The target was a fibronectin type-III domain-containing protein from Flavobacteriaceae.

Target sequence: MKRWILCLSLLCFSCDDITEVEDISEETLVVLAPVNDAVVITNNLTFTWEGVEAAETYHLQIATPNFASAVQIVKDTTLNTTSFATTLNNNSYQWRVRAEKSGYHTTYTTQNFRVEE

Starting minibinder sequence: VKRYYLEEVHILPEYDDDPDENNWTVILLIREYDDDGPSRKYVMYFQNVKKPSEERLSEIEDLRESGEYYTLEEFRERFKELI

Here is the predicted structure of the unmutated complex.
């Protein structure tokens, strides 16, 4: 008579891999458009950047005229995409975006631009 | 005399979660040159456009590689017809 001793290999489940969170803080986010000191000649824009491989989300902000002396934070949003479309009035702006994962993040990549439709 | 060159082109769906054939964006990065060399950068958007065909993509790349220059309005008109 064979007896199945289910001496729970289930204890191995509790010893499953410690899920280490990948620290992306040293990755660099590369923006594609609008580029620094650009003049955007359309009021409809798409902000776009290269994806960071390990990223879960991106945090994008837009300020006028810039973050240091902001009159307004025009956008403050978290995205799971590498682009963001919006309409902006003619003005001077600064935008920045960073990749985020589990409490880690890249530095912000920041660009100045102006809209002159 | 100012000259405007097509420096880069980016082509992407308007929204990643809405891949409609007619909901694409073309982004032109245009570099201004004056007598002192490269100067201002311009960005022009063509939004809600049809996804460019492979033939159109080849024509856009040929234009970018040509080093030909146009006015900003000529860029707008040319790309309006091309896309």
């Amino acid at each position: 008579m064979k007896r199945w001793i289910l001496c729970l290999s289930l204890l191995c489940f509790s010893c499953d891999d410690i899920t280490e969170v990948e620290d992306i803080s040293e990755e660099t986010l590369v923006v594609l458009a609008p580029v620094n000191d650009a003049v955007v000649i359309t009021n409809n824009l798409t902000f776009t950047w290269e994806g960071v491989e390990a990223a879960e989300t991106y945090h994008l902000q837009i300020a006028t005229p810039n973050f240091a002396s902001a009159v307004q934070i025009v956008k403050d949003t978290t995205l799971n995409t590498t682009s963001f479309a919006t309409t902006l009035n003619n003005n001077s702006y600064q935008w920045r975006v960073r990749a985020e994962k589990s409490g880690y993040h890249t530095t912000y990549t920041t660009q100045n631009f102006r809209v002159e439709e | 005399v100012k000259r405007y060159y097509l420096e880069e082109v980016h082509i992407l769906p308007e929204y990643d979660d809405d891949p409609d054939e007619n909901n694409w964006t073309v982004i032109l990065l245009i570099r201004e040159y004056d007598d002192d060399g490269p100067s201002r950068k311009y960005v022009m958007y063509f939004q809600n456009v049809k996804k460019p065909s492979e033939e159109r993509l080849s024509e856009i790349e040929d234009l970018r590689e040509s080093g030909e220059y146009y006015t900003l309005e000529e860029f707008r008109e040319r790309f309006k017809e091309l896309i």

Every structure described here, and every gain, loss or tie in binding, was a computational estimate rather than a measurement.

In the first step, applying I27L, Y45F and Q47E to the starting design was predicted to disfavor binding. Binder Leu27 still lay against target Ala33, and binder Glu47 added a hydrogen bond to the backbone of target Thr46. Binder Phe45 remained against target Val40, Leu45 and Thr46 but, lacking a hydroxyl, lost tyrosine's bond to the Thr46 backbone. No single mutation could be blamed, and the starting design remained the incumbent.

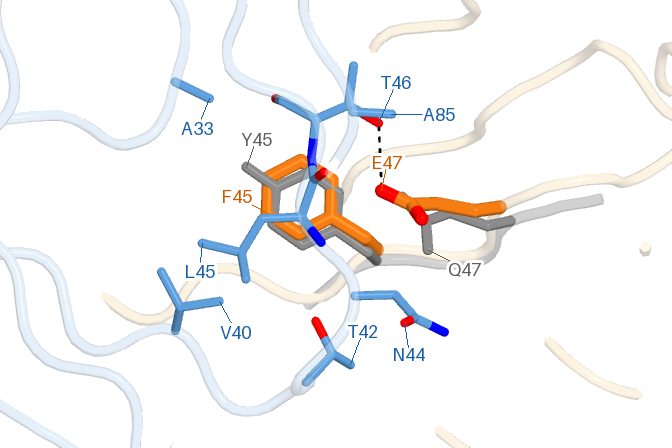
Y45F and Q47E near target Val40, Asn44, Leu45 and Thr46, with old side chains gray, new ones orange and target residues blue. The close-ups each come from a single predicted structure, whose polar contacts are dashed; a bond that most other predictions lack is treated as absent in the text.

For the D16S, V43I, L72M variant, binding was expected to be on par with the incumbent's. Binder Ile43 kept valine's contacts with target Pro34 and Val40 and also reached Ala38, while binder Met72 replaced leucine against target Ile41. In a binder loop, Ser16 gave up aspartate's faint contact with the target. These conservative exchanges appeared tolerated together but were not kept.

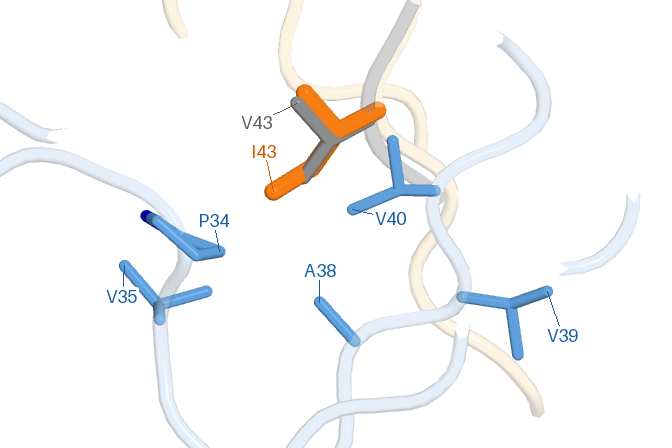
V43I beside target Pro34, Ala38 and Val40.

The set L12H, D16S and I27F substantially underperformed the incumbent in predicted binding. Binder His12 hydrogen-bonded to target Thr82, Ser16 made no lasting contact, and the larger Phe27 spread from target Ala33 to Leu32 and Thr48. Elsewhere, binder His10 left target Leu32, and binder Lys41 lost its bond to the target Asn36 backbone. The new rings may have displaced neighboring residues, although their effects were not separated.

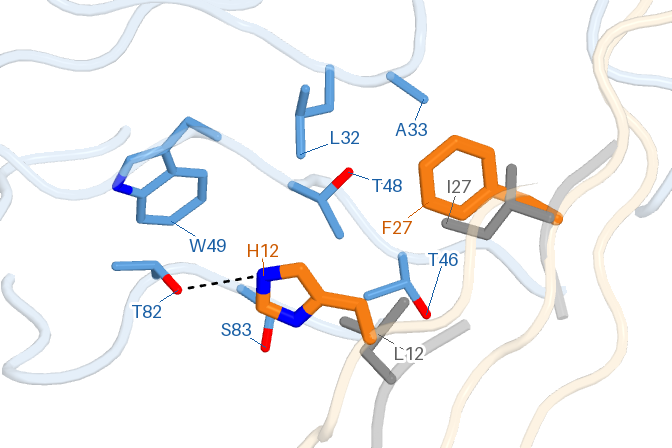
L12H and I27F near target Leu32, Ala33, Thr48 and Thr82.

With V43A alone, the model indicated that binding was likely to be much poorer. Binder Val43 sat on the third strand, whose backbone paired with target Val39 and Ile41. Alanine preserved those hydrogen bonds but no longer reached target Pro34 or Val40. Strand pairing therefore seemed insufficient without a side chain covering this nonpolar patch.

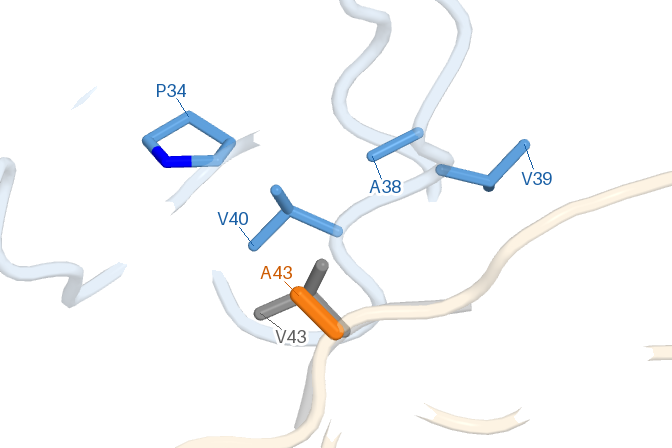
V43A facing target Pro34 and Val40.

On its own, I27L made the binder's predicted binding worse. Both isomers touched target Ala33 from the binder's second strand, but binder His10 lost target Leu32, as in the first step. The β-branched isoleucine may have suited the strand better, and this mutation could have accounted for the earlier decline.

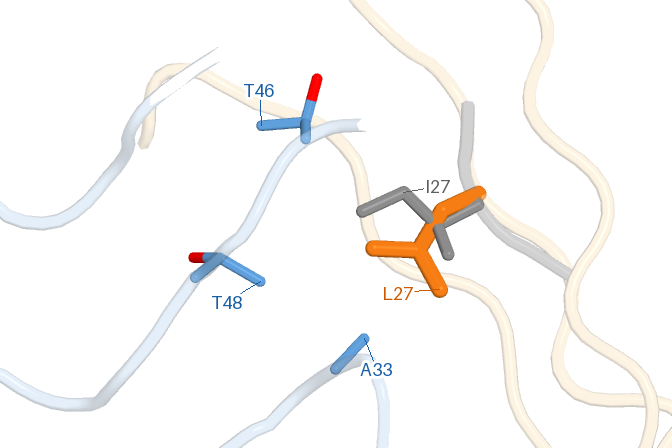
I27L near target Ala33, Thr46 and Thr48.

Benchmarked against the incumbent, the D16E, Y45W, Q47D variant ranked far lower for predicted binding. The complex could not be modelled reliably, so no new contacts could be assigned. Binder Tyr45 and Gln47 had both hydrogen-bonded to target Thr46, and a bulkier ring beside a shorter, charged side chain may have disrupted that region.

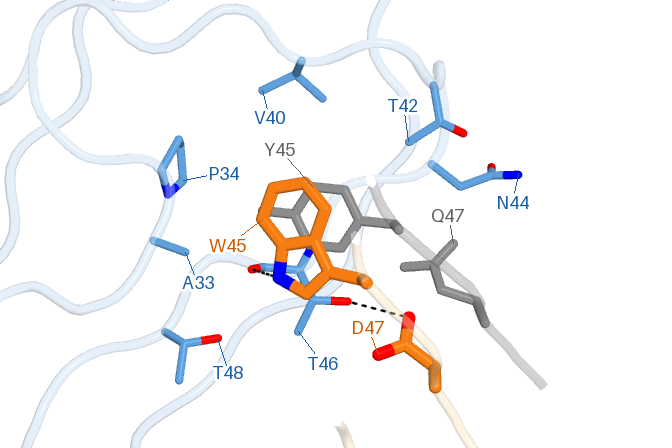
Y45W and Q47D near target Val40, Asn44 and Thr46.

Applied to the incumbent, M44Y disfavored binding in the calculation. Binder Met44 had rested against target Ile41; tyrosine kept this contact and extended to Thr42. The contacts did not explain the decline, though flexible methionine may have fitted better than a rigid ring.

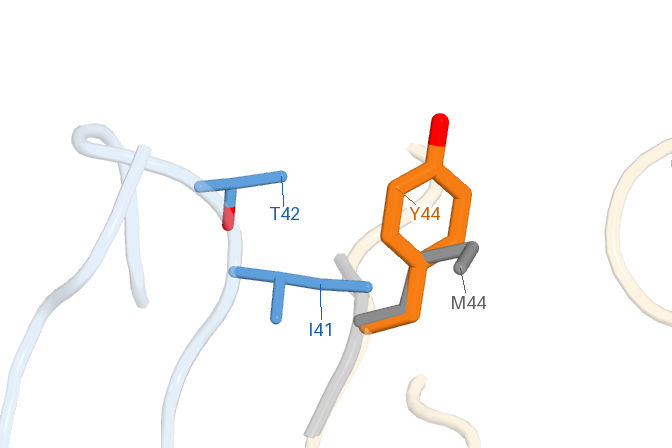
M44Y beside target Ile41 and Thr42.

For H10Y, L29R and R40K together, binding was expected to be about as strong as the incumbent's. Binder Tyr10 took over histidine's contact with target Leu32, and binder Arg29 bonded to the Leu32 backbone and touched Val35. Binder Lys40, however, lost arginine's salt bridge with target Glu116 while staying near the like-charged Arg114. Gains and losses may have cancelled, and the incumbent stood.

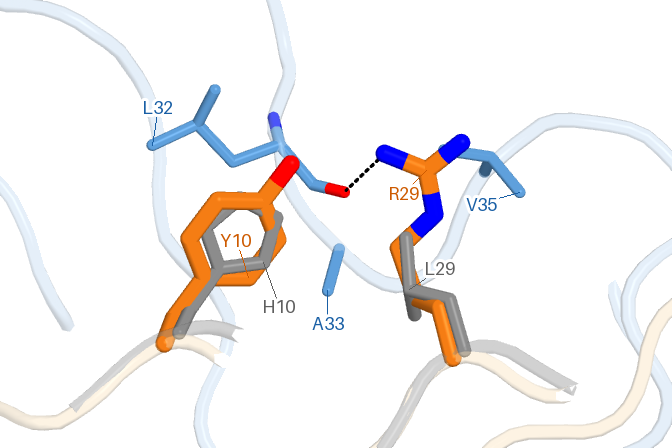
H10Y and L29R near target Leu32, Ala33 and Val35.

The single mutation Y45H fell far short of the incumbent in modelled binding. Binder His45 retained tyrosine's hydrogen bonds and added another to target Thr42, but lost contact with Val40. Extra hydrogen bonding apparently did not compensate for a smaller, more polar ring on this hydrophobic surface.

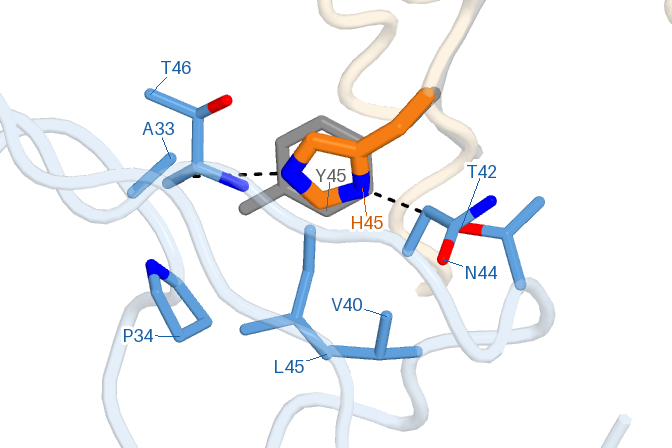
Y45H among target Val40, Thr42, Leu45 and Thr46.

With V43E, binding was predicted to be better. Binder Glu43 preserved the strand pairing and valine's contacts with target Pro34 and Val40, reached Ala38, and hydrogen-bonded to the backbone of Val35. Its methylene groups probably covered the nonpolar patch while its carboxylate accepted a bond from the loop. Although binder Tyr45 lost its bond to the target Thr46 backbone, this variant became the incumbent.

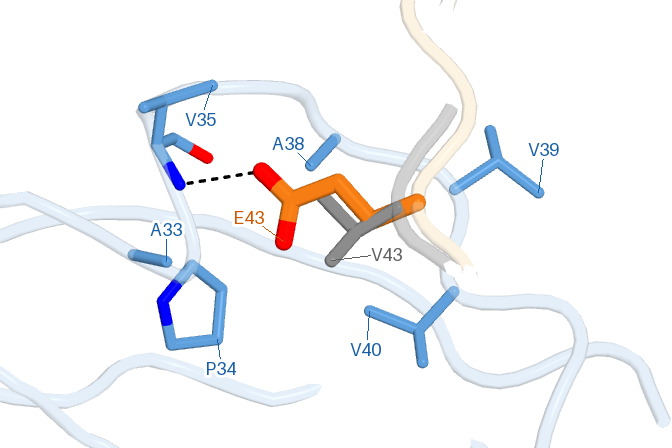
V43E beside target Pro34, Val35, Ala38 and Val40.

E43D made the design bind much worse in the prediction. Binder Asp43 still bonded to the target Val35 backbone and touched Val40 but, being a methylene shorter, lost Pro34 and Ala38. Binder Tyr45 and Gln47 also lost bonds to target Thr42 and Leu45, respectively. Charge alone thus seemed inadequate without glutamate's length.

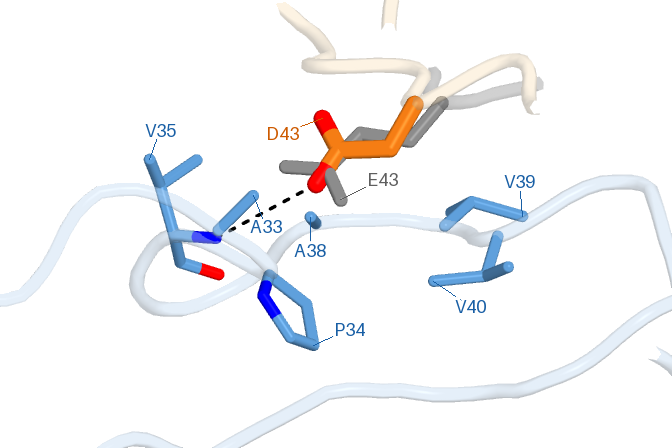
E43D beside target Pro34, Val35, Ala38 and Val40.

Against the incumbent, the L12V, D17N, Q47N variant ranked higher for predicted binding. On the binder's first strand, Val12 settled against target Thr46 and Thr48, which leucine had only grazed. Binder Asn47 kept target Asn44 but lost glutamine's hydrogen bonds, and residue 17 stayed clear of the target. Binder Pro13 and Thr25 gained hydrogen bonds to target Ser83 and Thr46, respectively, and binder Glu14 met target Ala85. The smaller valine may have let this edge seat more closely, but no mutation was isolated. All three were carried forward.

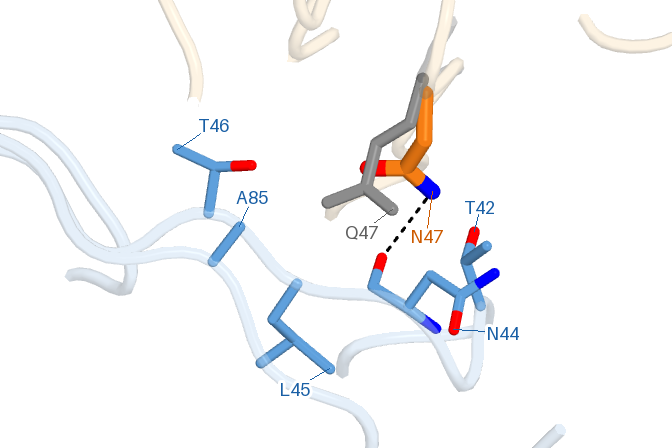
Q47N near target Asn44, Leu45 and Thr46.

Applied to the new incumbent, Y45W strongly disfavored computed binding. As in the earlier tryptophan variant, no dependable binding arrangement emerged. The indole was probably too large for the space binder Tyr45 had filled against target Val40, Leu45 and Thr46.

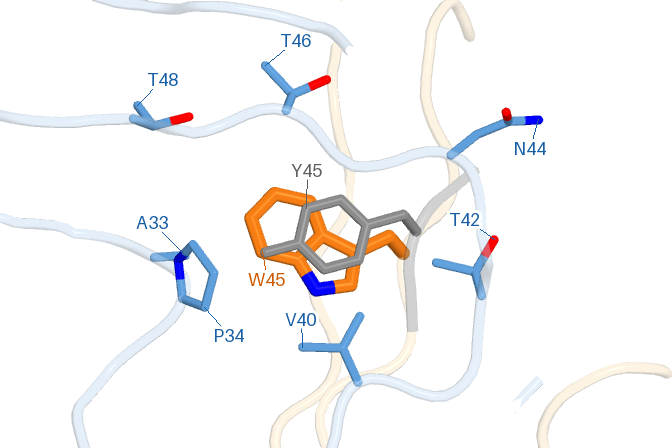
Y45W near target Val40, Thr42 and Thr46.

For the E8A, E43V, M44L variant, expected binding was much weaker than the incumbent's. Binder residue 8 remained outside the interface, and Leu44 kept methionine's contact with target Ile41. Restoring binder Val43 removed the bond to target Val35 and the contact with Ala38, while binder Val12 and Thr25 lost interactions with target Thr46. The reversion plausibly contributed, though the other mutations could have as well.

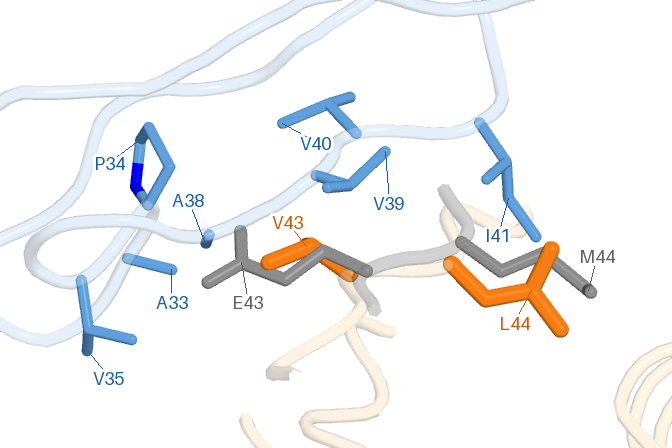
E43V and M44L near target Pro34, Val35, Val40 and Ile41.

The set V12I, K41R and R76Y markedly underperformed the incumbent in the prediction. Binder Arg41 kept lysine's bonds to target Asn36 and Val39 and added contact with Val35, while helical Tyr76 lost arginine's slight touch on target Ile41. Binder Ile12 retained target Thr48 but not Thr46, and binder Pro13 and Glu14 lost their interactions with target Ser83 and Ala85. A larger residue 12 may have unseated that edge, although it was not tested alone.

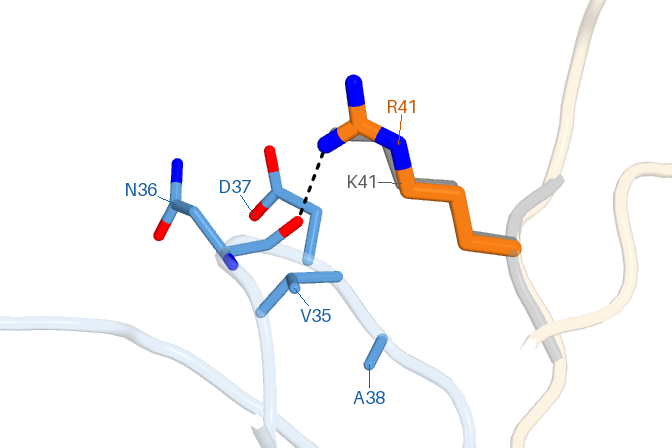
K41R near target Val35, Asn36 and Ala38.

With E43M, predicted binding was poorer. Binder Met43 covered target Pro34, Ala38 and Val40 and also reached Ala33, but lost the hydrogen bond to the Val35 backbone. Binder Val12 and Thr25 again lost interactions with target Thr46. Nonpolar coverage alone apparently could not replace glutamate's combination of reach and hydrogen bonding.

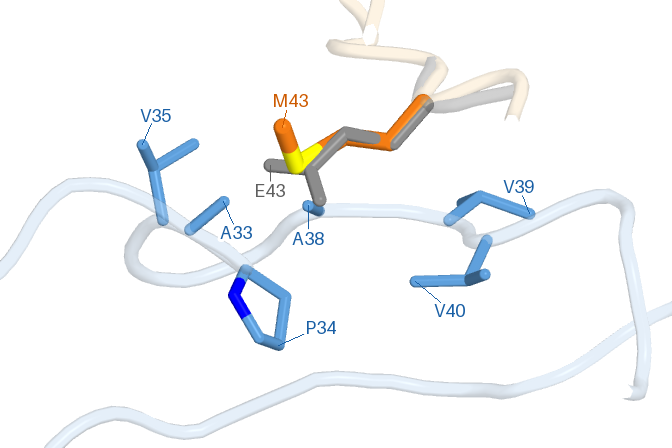
E43M beside target Ala33, Pro34, Ala38 and Val40.

The best design overall carried L12V, D17N, V43E and Q47N. It was predicted to bind far better than the starting design, with a confidently modelled interface.

Final sequence: VKRYYLEEVHIVPEYDNDPDENNWTVILLIREYDDDGPSRKYEMYFNNVKKPSEERLSEIEDLRESGEYYTLEEFRERFKELI

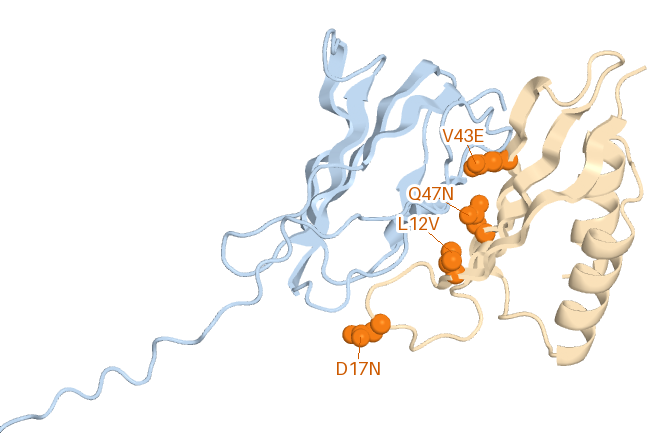
The final complex, with the target pale blue, the binder pale orange and side chains differing from the start as orange spheres.

Overall, the predictions favored a binder strand, residues 41 to 45, hydrogen-bonded along target Val39, Ile41 and Thr42. Binder position 43 did best with glutamate, long enough to cover target Pro34, Ala38 and Val40 while bonding to the Val35 backbone; alanine and aspartate appeared too short, and methionine lacked the bond. Position 45 favored tyrosine against target Val40, Leu45 and Thr46, with histidine and tryptophan to be avoided. Methionine was preferred to tyrosine at position 44, beside target Ile41, and isoleucine to leucine at position 27, beside target Ala33. A compact valine at position 12, against target Thr46 and Thr48, and asparagine at position 47, against target Asn44, were supported only as part of a set. Added bulk or additional contacts did not by themselves improve predicted binding.